# Fitting an antibody to the charged and oily face of an ATP synthase epsilon chain

A surface that mixes charged and oily side chains poses a chemical problem. A binder must cover the hydrocarbon while leaving the charges with either water or a suitable partner. The site on this target, the ATP synthase epsilon chain from Clostridiaceae, is such a surface: its helices carry lysines and glutamates among leucines and isoleucines, with strands and loops alongside.

Target sequence: MKEIILNIITPEKKFFSGTITKLITEDKEGSLGILPGHMSMVKSLLPHICTFKTKEEKEMKAFISSGILKVDKGSIDILCDSAEWPEDIDVNRAKKAQERAEERIKTMPEGTDIKRAELALKRALIRTKIRNI

Starting antibody Fv: VH: QVQLQQSGAELMKPGASVKISCKATGYTITDGNMAWVKQRPGHGLEWIGEINPENGKTNYNEKFKGKATFTADTSSNTAYMQLSSLTSEDSAVYYCARAGSILKTMFYWGQGTTLTVSS VL: DIQMTQTTSSLSASLGDRVTISCRASQDVSYALNWYQQKPDGTVKLLIYYADNLFSGVPSRFSGSGSGTDYSLTISNLEQEDIATYFCQQTFSYPLTFGGGTKLEIK

Folding the sequences together gives this model.
């Protein structure tokens, strides 16, 4: 069995550390699948549902905010602004954030940073989705 | 109120080139991507590609590389698509759409431009 | 490239019916799935984004569902103005791709 070490790190804590057999993550170009033996790389991540399988065959999912992925032989490091397990997400707060962000995109009030509003919308959508699996 | 107004229908001969315009009102085109979509009768919708008008970067569907060229004029708030070396396979309705840079969702669509290429 | 399949190309229903239109992706698109409505005059509008989020101004009789590779658009209480062709689209990876469309007619 091929294995690789995953570390998910936020400014506050090491959110996850363990041995995995597969990681699915996301950058601005789309899905990234990482298996043991993957070539070294560094990528910027968008907010997404991060999925990984432990060596015990347990499938795990987490909200990962914007961050940096570093793959180096034997390890995967995700350094992100925040990470949340599905059970820790406040769905009502996420839905309210979604409504605010969509309204900014729809009405485009003067001085609106549309890209920031879309990022906020994506974070809210992901939080809502992963919590309601 | 976001609106995308496309140029009118075109009748063209094979081998010619055509330039379709997409004028935006209600927002500034540098605030998102402009996507282009082809619809042939009976063939559904095909994503041709997109342009980021802020920096001019393009992303073409490989199928349309060499066929389509995107440009944008920020001073007129207008995006353009040029189709070259026209053939009957280029006869279609072409849409522009305001796409989000992050979600890539096409939130608002132009009315469509009918292109007919006759031999 | 991710292929999007709408196996039903044409669908007839009566006013007041509940209809469901299916869309299948050739790989997991992680909710990055939109639905568009094209009226007979060619007008195209966004209905649903990110699998199940109703865009502002779209009637609540429209809803989206699904995950992974399988997604659906549901129209409850069908009205005359719902005569249109419905397209799904994945936005998970480039190139962005559409389903073949499902034409809805009132019988």
């Amino acid at each position: 069995m091929k294995e690789i070490i995953l570390n998910i790190i936020t400014p506050e804590k090491k959110f996850f550390s363990g041995t995995i057999t597969k990681l699915i993550t996301e950058d601005k170009e789309g899905s990234l699948g990482i298996l043991p033996g993957h070539m070294s790389m560094v990528k910027s991540l968008l907010p997404h549902i991060c999925t990984f399988k432990t060596k015990e065959e347990k499938e795990m999912k987490a909200f990962i905010s914007s961050g940096i992925l570093k793959v180096d032989k034997g390890s995967i490091d995700i350094l992100c602004d925040s990470a949340e397990w599905p059970e820790d997400i406040d769905v009502n707060r996420a839905k309210k954030a979604q409504e605010r962000a969509e309204e900014r995109i729809k009405t485009m009030p003067e001085g609106t940073d549309i890209k920031r509003a879309e990022l906020a919308l994506k974070r809210a959508l992901i939080r809502t989705k992963i919590r309601n699996i | 109120q976001v609106q995308l107004q496309q140029s009118g229908a075109e009748l063209m001969k094979p081998g010619a080139s055509v330039k379709i315009s997409c004028k935006a009102t209600g927002y500034t085109i540098t605030d998102g991507n402009m996507a282009w979509v082809k619809q042939r009768p009976g063939h559904g919708l095909e994503w041709i590609g997109e342009i980021n008008p802020e920096n001019g970067k393009t992303n073409y569907n490989e199928k349309f590389k060499g066929k389509a060229t995107f440009t944008a004029d920020t001073s007129s708030n207008t995006a353009y698509m040029q189709l070259s070396s026209l053939t009957s396979e280029d006869s279609a309705v072409y849409y522009c759409a305001r796409a989000g840079s992050i979600l890539k969702t096409m939130f608002y669509w132009g009315q469509g431009t009918t292109l007919t290429v006759s031999s | 490239d991710i292929q999007m399949t709408q196996t039903t190309s044409s669908l007839s229903a009566s006013l007041g019916d509940r209809v469901t239109i299916s869309c299948r992706a050739s790989q997991d698109v992680s909710y990055a799935l939109n639905w568009y409505q094209q009226k007979p005059d060619g007008t195209v509008k966004l209905l649903i984004y990110y699998a199940d989020n109703l865009f502002s101004g779209v009637p609540s009789r429209f809803s989206g569902s699904g995950s992974g590779t399988d997604y659906s658009l549901t129209i409850s209480n069908l009205e005359q103005e719902d005569i249109a062709t419905y397209f799904c689209q994945q936005t998970f990876s480039y190139p962005l791709t559409f389903g073949g469309g499902t034409k809805l007619e009132i019988k």

All structures and binding effects here are predicted by computation, not measured in a laboratory. Numbering is sequential along each chain. Antibody residues carry the prefix VH or VL, and residues without one belong to the target. Each mutant is made from the running best, initially the starting Fv, and compared with it.

## The helical face

What does VH L103E + VL A51W do? This mutant is predicted to bind far more weakly. In CDR-H3, VH L103 lies against L121, K122 and L125, whereas glutamate forms a salt bridge with K122 and packs only on L125. The tryptophan in CDR-L2 reaches K129, where alanine had no lasting contact, and VH K104 loses its hydrogen bond to the K28 backbone. Placing a charge beside leucines may cost more than the salt bridge repays, though either substitution could be responsible.

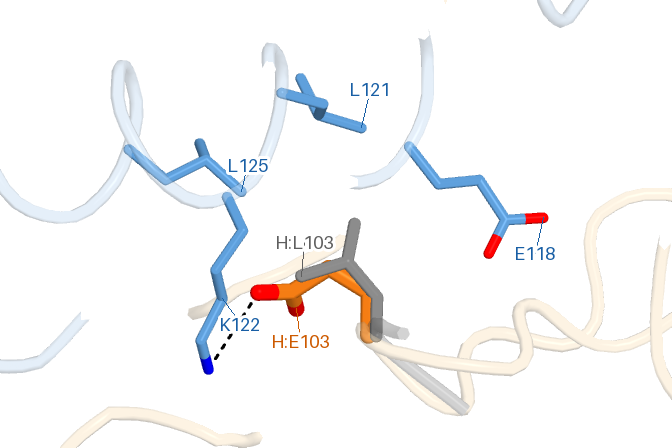
VH L103E near E118, L121, K122 and L125, with the old side chain gray, the new one orange and target residues blue. Each close-up shows one of several predicted models, with close polar atoms joined by dashes; the text follows the consensus of the predictions, so the two can differ.

How does VH S101F + VL Y31F fare? It ranks better and becomes the running best. Phenylalanine at VH 101, in CDR-H3, keeps the backbone hydrogen bond to E118 and adds packing against I114 and K115. In CDR-L1, VL F31 retains the tyrosine's contact with K129 and also meets I49 and I133. Both rings plausibly suit the isoleucines and the hydrocarbon stems of the lysines, but their contributions cannot be separated.

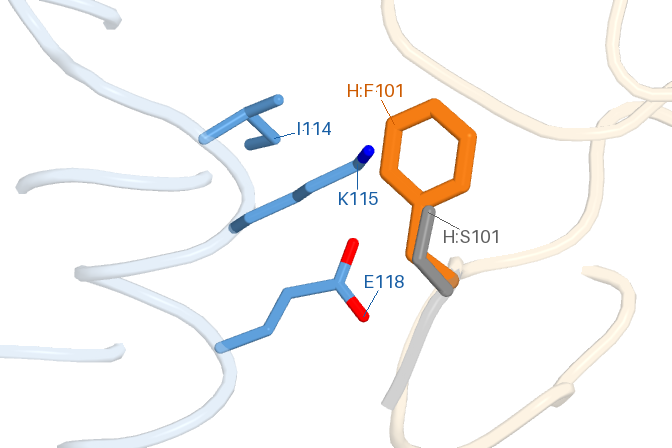
VH S101F with I114, K115 and E118.

## The strands and the loop around E29

What about VL S93Q, in CDR-L3? Predicted binding is about the same. Serine only grazes E29 and G30, and the longer glutamine brushes S31 as well without gaining a firm hold.

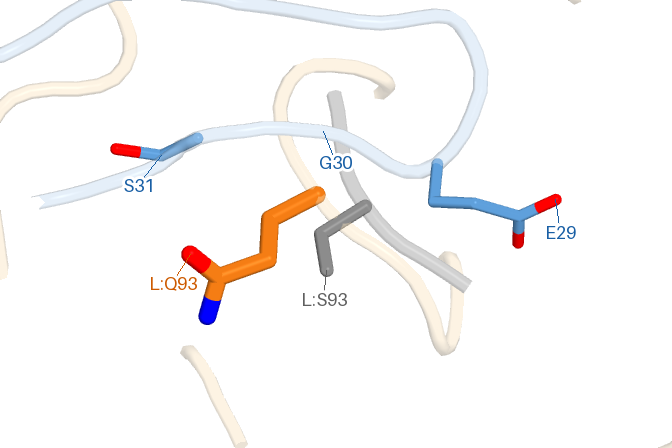
VL S93Q beside E29, G30 and S31.

And VL S30T, in CDR-L1? The ranking hardly moves. Both side chains merely skim I49, and the neighboring VL F31 loses its packing on that residue with no evident penalty.

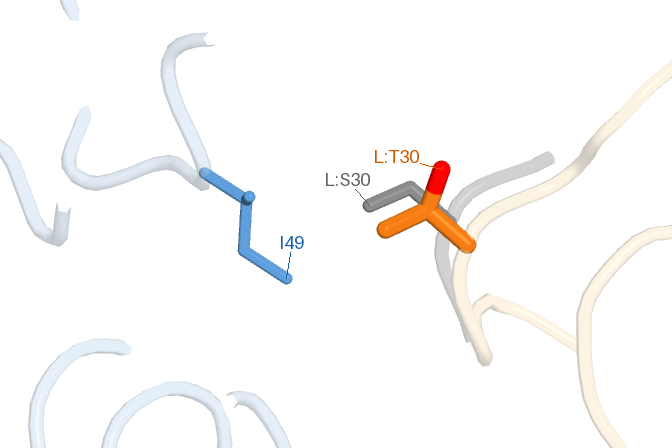
VL S30T next to I49.

## E102 and the helix around E118

What follows from VL Y49I? The mutant is predicted to bind worse. This framework tyrosine hydrogen-bonds to E102, while isoleucine has no hydroxyl and makes only glancing contact with L125. New contacts elsewhere, including VH F107 against I105, do not compensate, which suggests that the tyrosine's reach and polar tip matter.

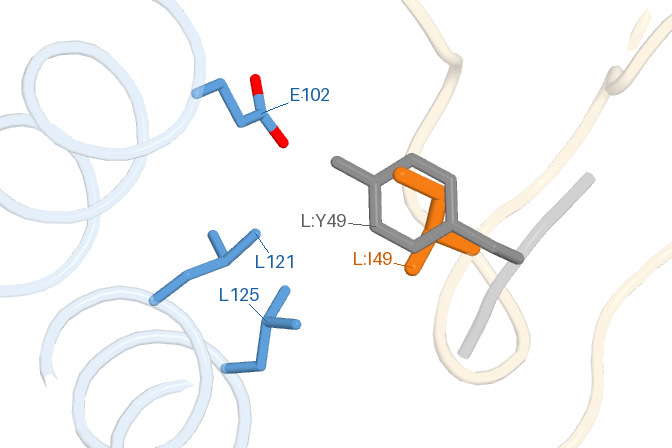
VL Y49I with E102, L121 and L125.

Where does VH F101I + VL Y49G land? It also ranks worse. Isoleucine keeps the backbone bond to E118 but gives up the packing on I114 and K115, and glycine leaves E102 without its tyrosine partner. A salt bridge from VH E54 to K115 disappears too. Since replacing VL Y49 alone already lowers the ranking, the cost of VH F101I is uncertain.

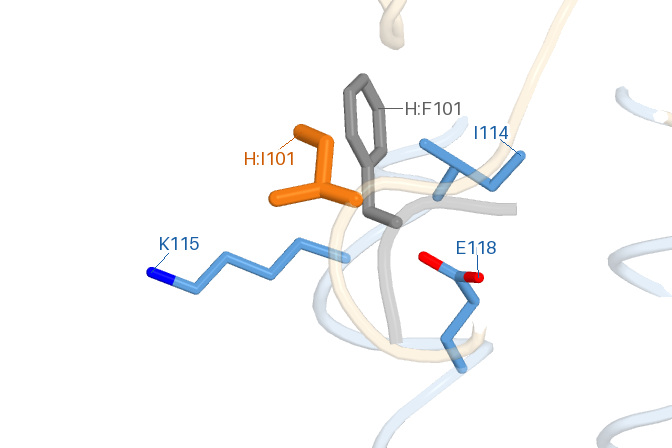
VH F101I near I114, K115 and E118.

What happens with VH G100N, in CDR-H3? The substitution is predicted to strengthen binding, and it joins the running best. Glycine scarcely reaches E118, whereas asparagine rests against it. A small, neutral polar side chain probably fills space there while remaining compatible with the carboxylate.

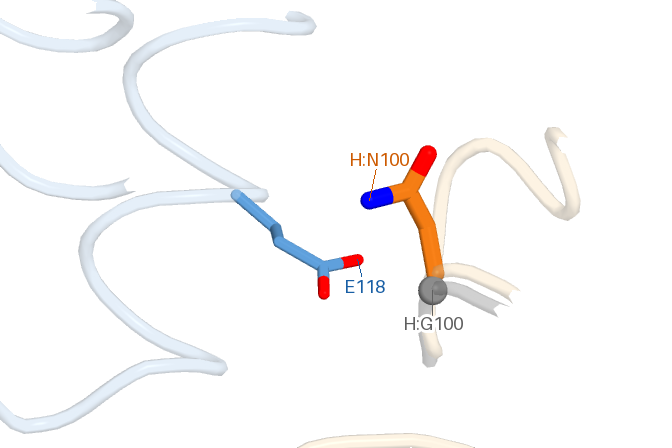
VH G100N beside E118.

## Around M108, K129 and I114

How does VH D31N, in CDR-H1, compare? It ranks about level. Aspartate lightly touches M108 and I114, and the uncharged asparagine settles against M108. Meanwhile VL Y94 loses a backbone hydrogen bond with E29, so gain and loss may cancel.

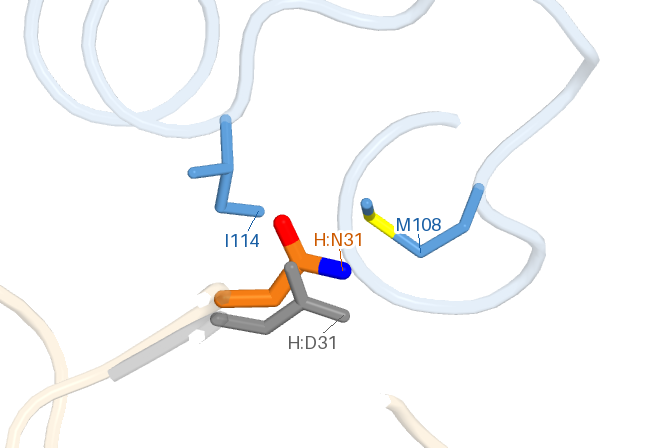
VH D31N with M108 and I114.

What is the effect of VL D52N, in CDR-L2? Predicted binding is essentially unchanged. The salt bridge with K129 becomes a hydrogen bond, and the backbone bond between VL Y94 and E29 is again lost. A neutral acceptor seems to serve this lysine about as well as a negative charge.

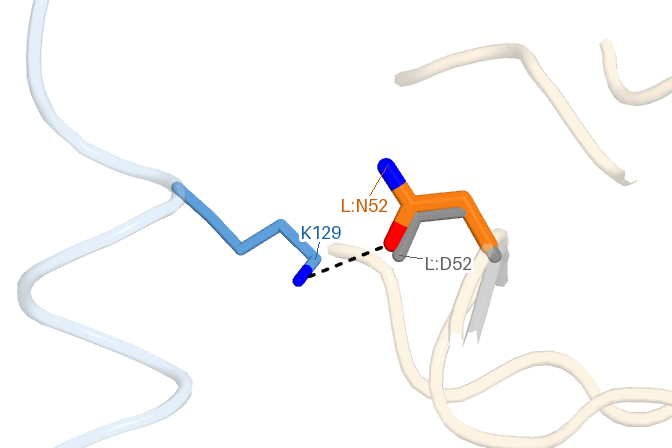
VL D52N facing K129.

What does VH F101Y bring? The predictions show no clear difference. Tyrosine preserves both the packing on I114 and K115 and the backbone bond to E118, so the added hydroxyl appears tolerated but idle.

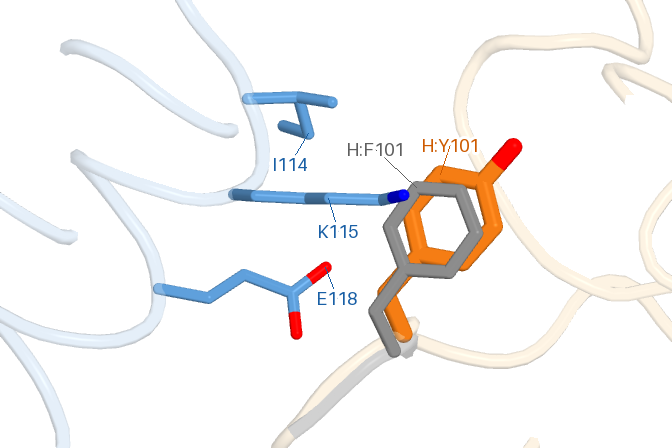
VH F101Y against I114, K115 and E118.

## The strand surface at E26, S31 and I49

How does VL F92L, in CDR-L3, turn out? This mutant is predicted to bind more tightly and becomes the running best. Leucine packs against E26 and S31 just as phenylalanine does, while its neighbor VL S93 gains a hydrogen bond to the S31 backbone. The smaller side chain may let the loop sit closer.

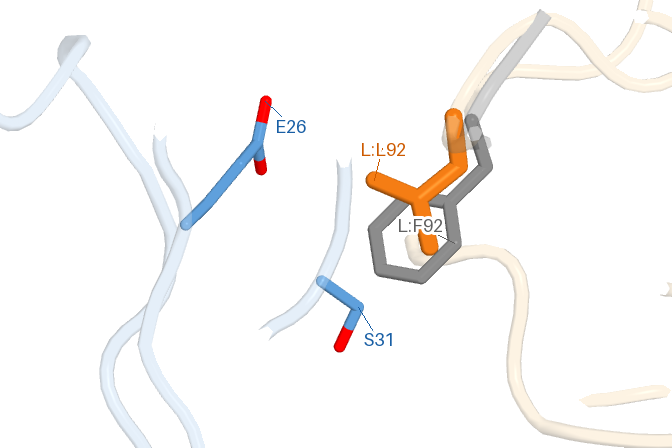
VL F92L with E26 and S31.

What comes of VL S30A? It ranks much the same. The faint contact with I49 vanishes, while farther away VH I102 meets L46 and VL S56 bonds to K106. With serine, threonine and alanine all comparable, VL 30 looks peripheral.

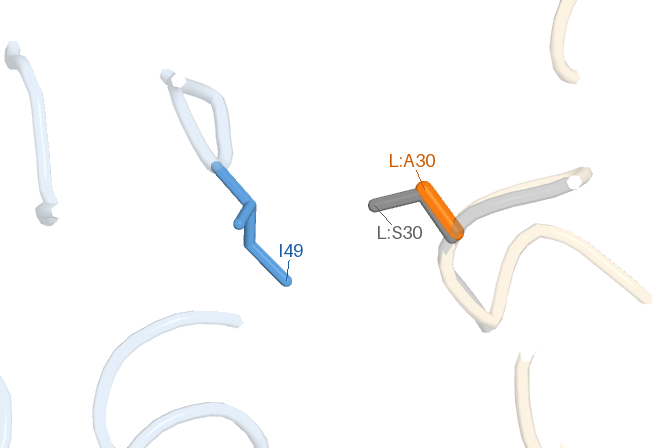
VL S30A near I49.

And VL L92S? This substitution is predicted to weaken binding. Serine gives up the packing on E26 and S31 and only brushes E29, G30 and S31. The position apparently needs enough nonpolar bulk to reach the strand surface.

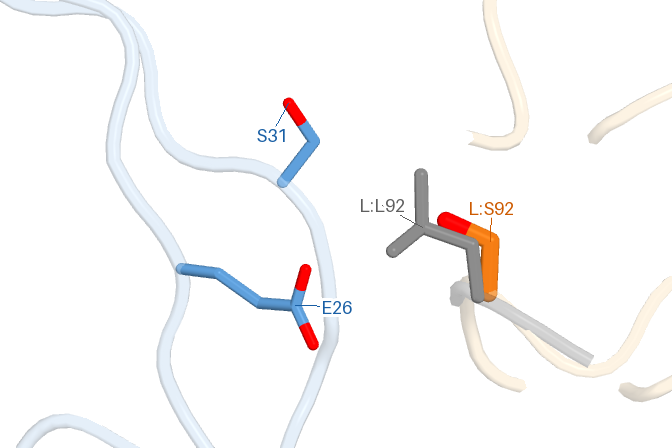
VL L92S beside E26 and S31.

What results from VH F101L + VL L92Y? The pair ranks worse. Leucine at VH 101 keeps K115 and the backbone bond to E118 but loses I114. Tyrosine at VL 92 packs on the same residues as leucine, E26 and S31. Losing I114 or restoring a bulky ring could each explain the drop, and neither is tested alone.

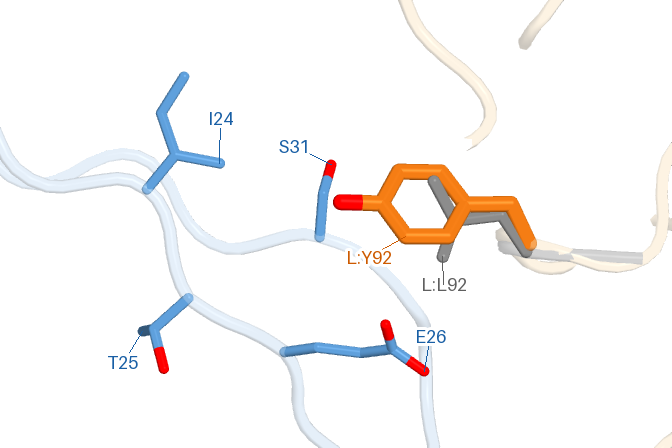
VL L92Y among I24, T25, E26 and S31.

## From L119 to I133

What does VH I102Y do in CDR-H3? It leaves the ranking about where it was. Tyrosine keeps isoleucine's backbone bond to E118 and its packing on E118 and L119, and extends to L46 and K115. The contacts do not explain why this wider coverage brings no advantage.

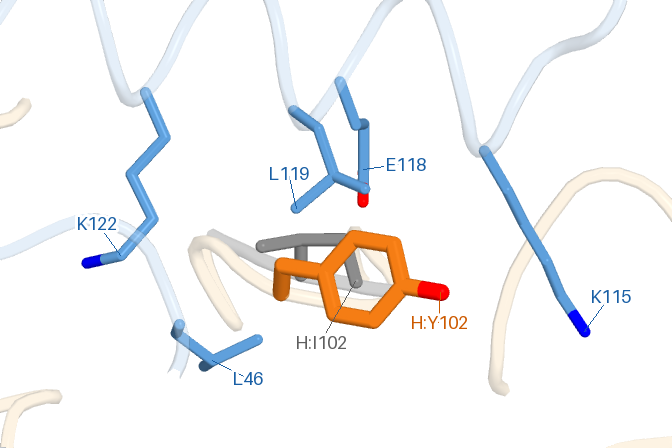
VH I102Y with L46, K115, E118, L119 and K122.

How about VL Y50W, in CDR-L2? The mutant is predicted to bind about equally well. Tryptophan adds I126 to the tyrosine's contacts with L125 and K129, so either ring seems sufficient for this patch.

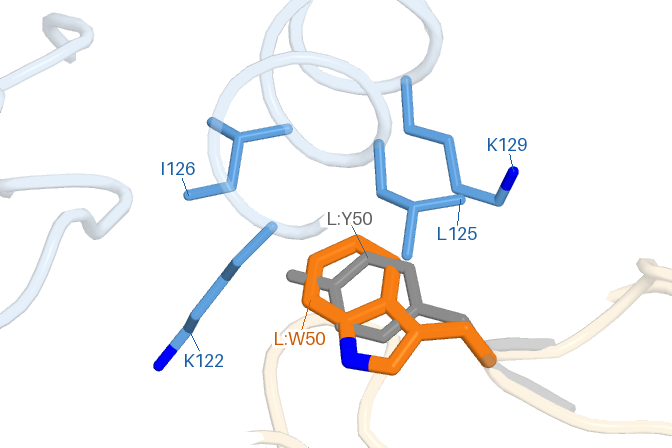
VL Y50W with K122, L125, I126 and K129.

How does VL F31Y + VL S93L compare? It is predicted to bind far worse. Tyrosine keeps I49 and K129 but loses I133, and leucine forfeits the serine's hydrogen bond to the S31 backbone. Nearby, VL L92 comes off E26 and VL Y94 loses its backbone bond with E29. CDR-L3 may be unseated, though neither substitution can be singled out. The earlier tolerance of VL S93Q dates from before that serine had its hydrogen bond.

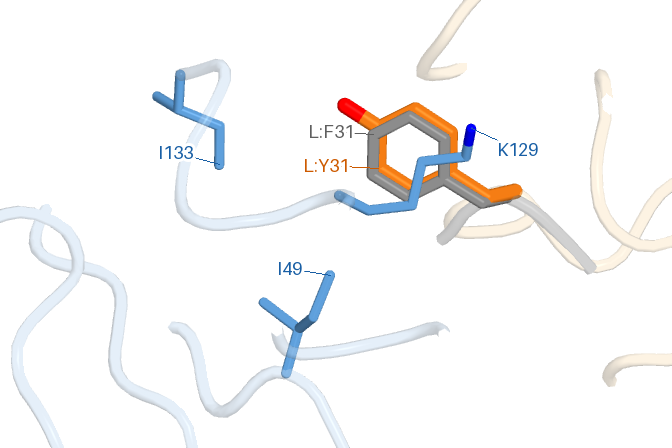
VL F31Y near I49, K129 and I133.

## What this target wants from a binder

The best design overall carries VH G100N + VH S101F + VL Y31F + VL F92L. It ranks far better than the starting Fv, and its interface is predicted with confidence.

Its sequence: VH: QVQLQQSGAELMKPGASVKISCKATGYTITDGNMAWVKQRPGHGLEWIGEINPENGKTNYNEKFKGKATFTADTSSNTAYMQLSSLTSEDSAVYYCARANFILKTMFYWGQGTTLTVSS VL: DIQMTQTTSSLSASLGDRVTISCRASQDVSFALNWYQQKPDGTVKLLIYYADNLFSGVPSRFSGSGSGTDYSLTISNLEQEDIATYFCQQTLSYPLTFGGGTKLEIK

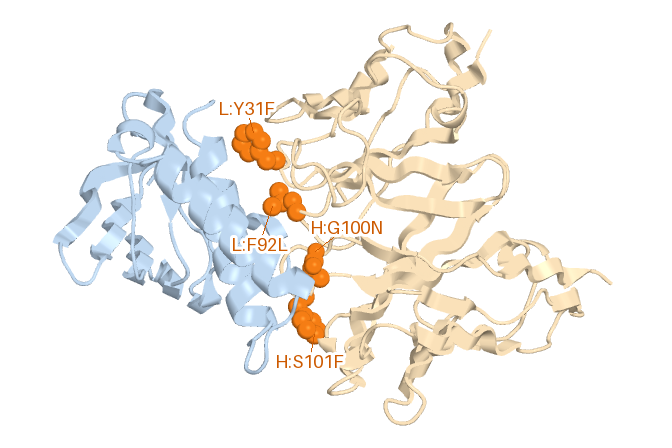
The whole final complex, with the target pale blue, the binder pale orange and side chains that differ from the start as orange spheres.

On the helical face, the predictions favor a CDR-H3 whose backbone at VH 101 to 103 hydrogen-bonds to E118. They favor asparagine over glycine at VH 100, phenylalanine or tyrosine at VH 101 against I114 and K115, and isoleucine or tyrosine at VH 102 against L119. The best design keeps VH L103 over L121, K122 and L125.

In the light chain, they favor VL Y49 for its bond to E102, an aromatic ring at VL 50 over L125, and aspartate or asparagine at VL 52 for K129. At the strands they favor leucine at VL 92 over a ring or a serine. VL F31 against I49, K129 and I133, and VL S93 bonded to S31, are worth keeping, although the evidence for both comes from paired substitutions.

The predictions argue against replacing VL Y49 with a side chain that cannot bond to E102 and, less certainly, against a charge at VH 103 or an aliphatic residue at VH 101. Extra contact alone is no guarantee of better predicted binding, as the larger rings at VH 102 and VL 50 show.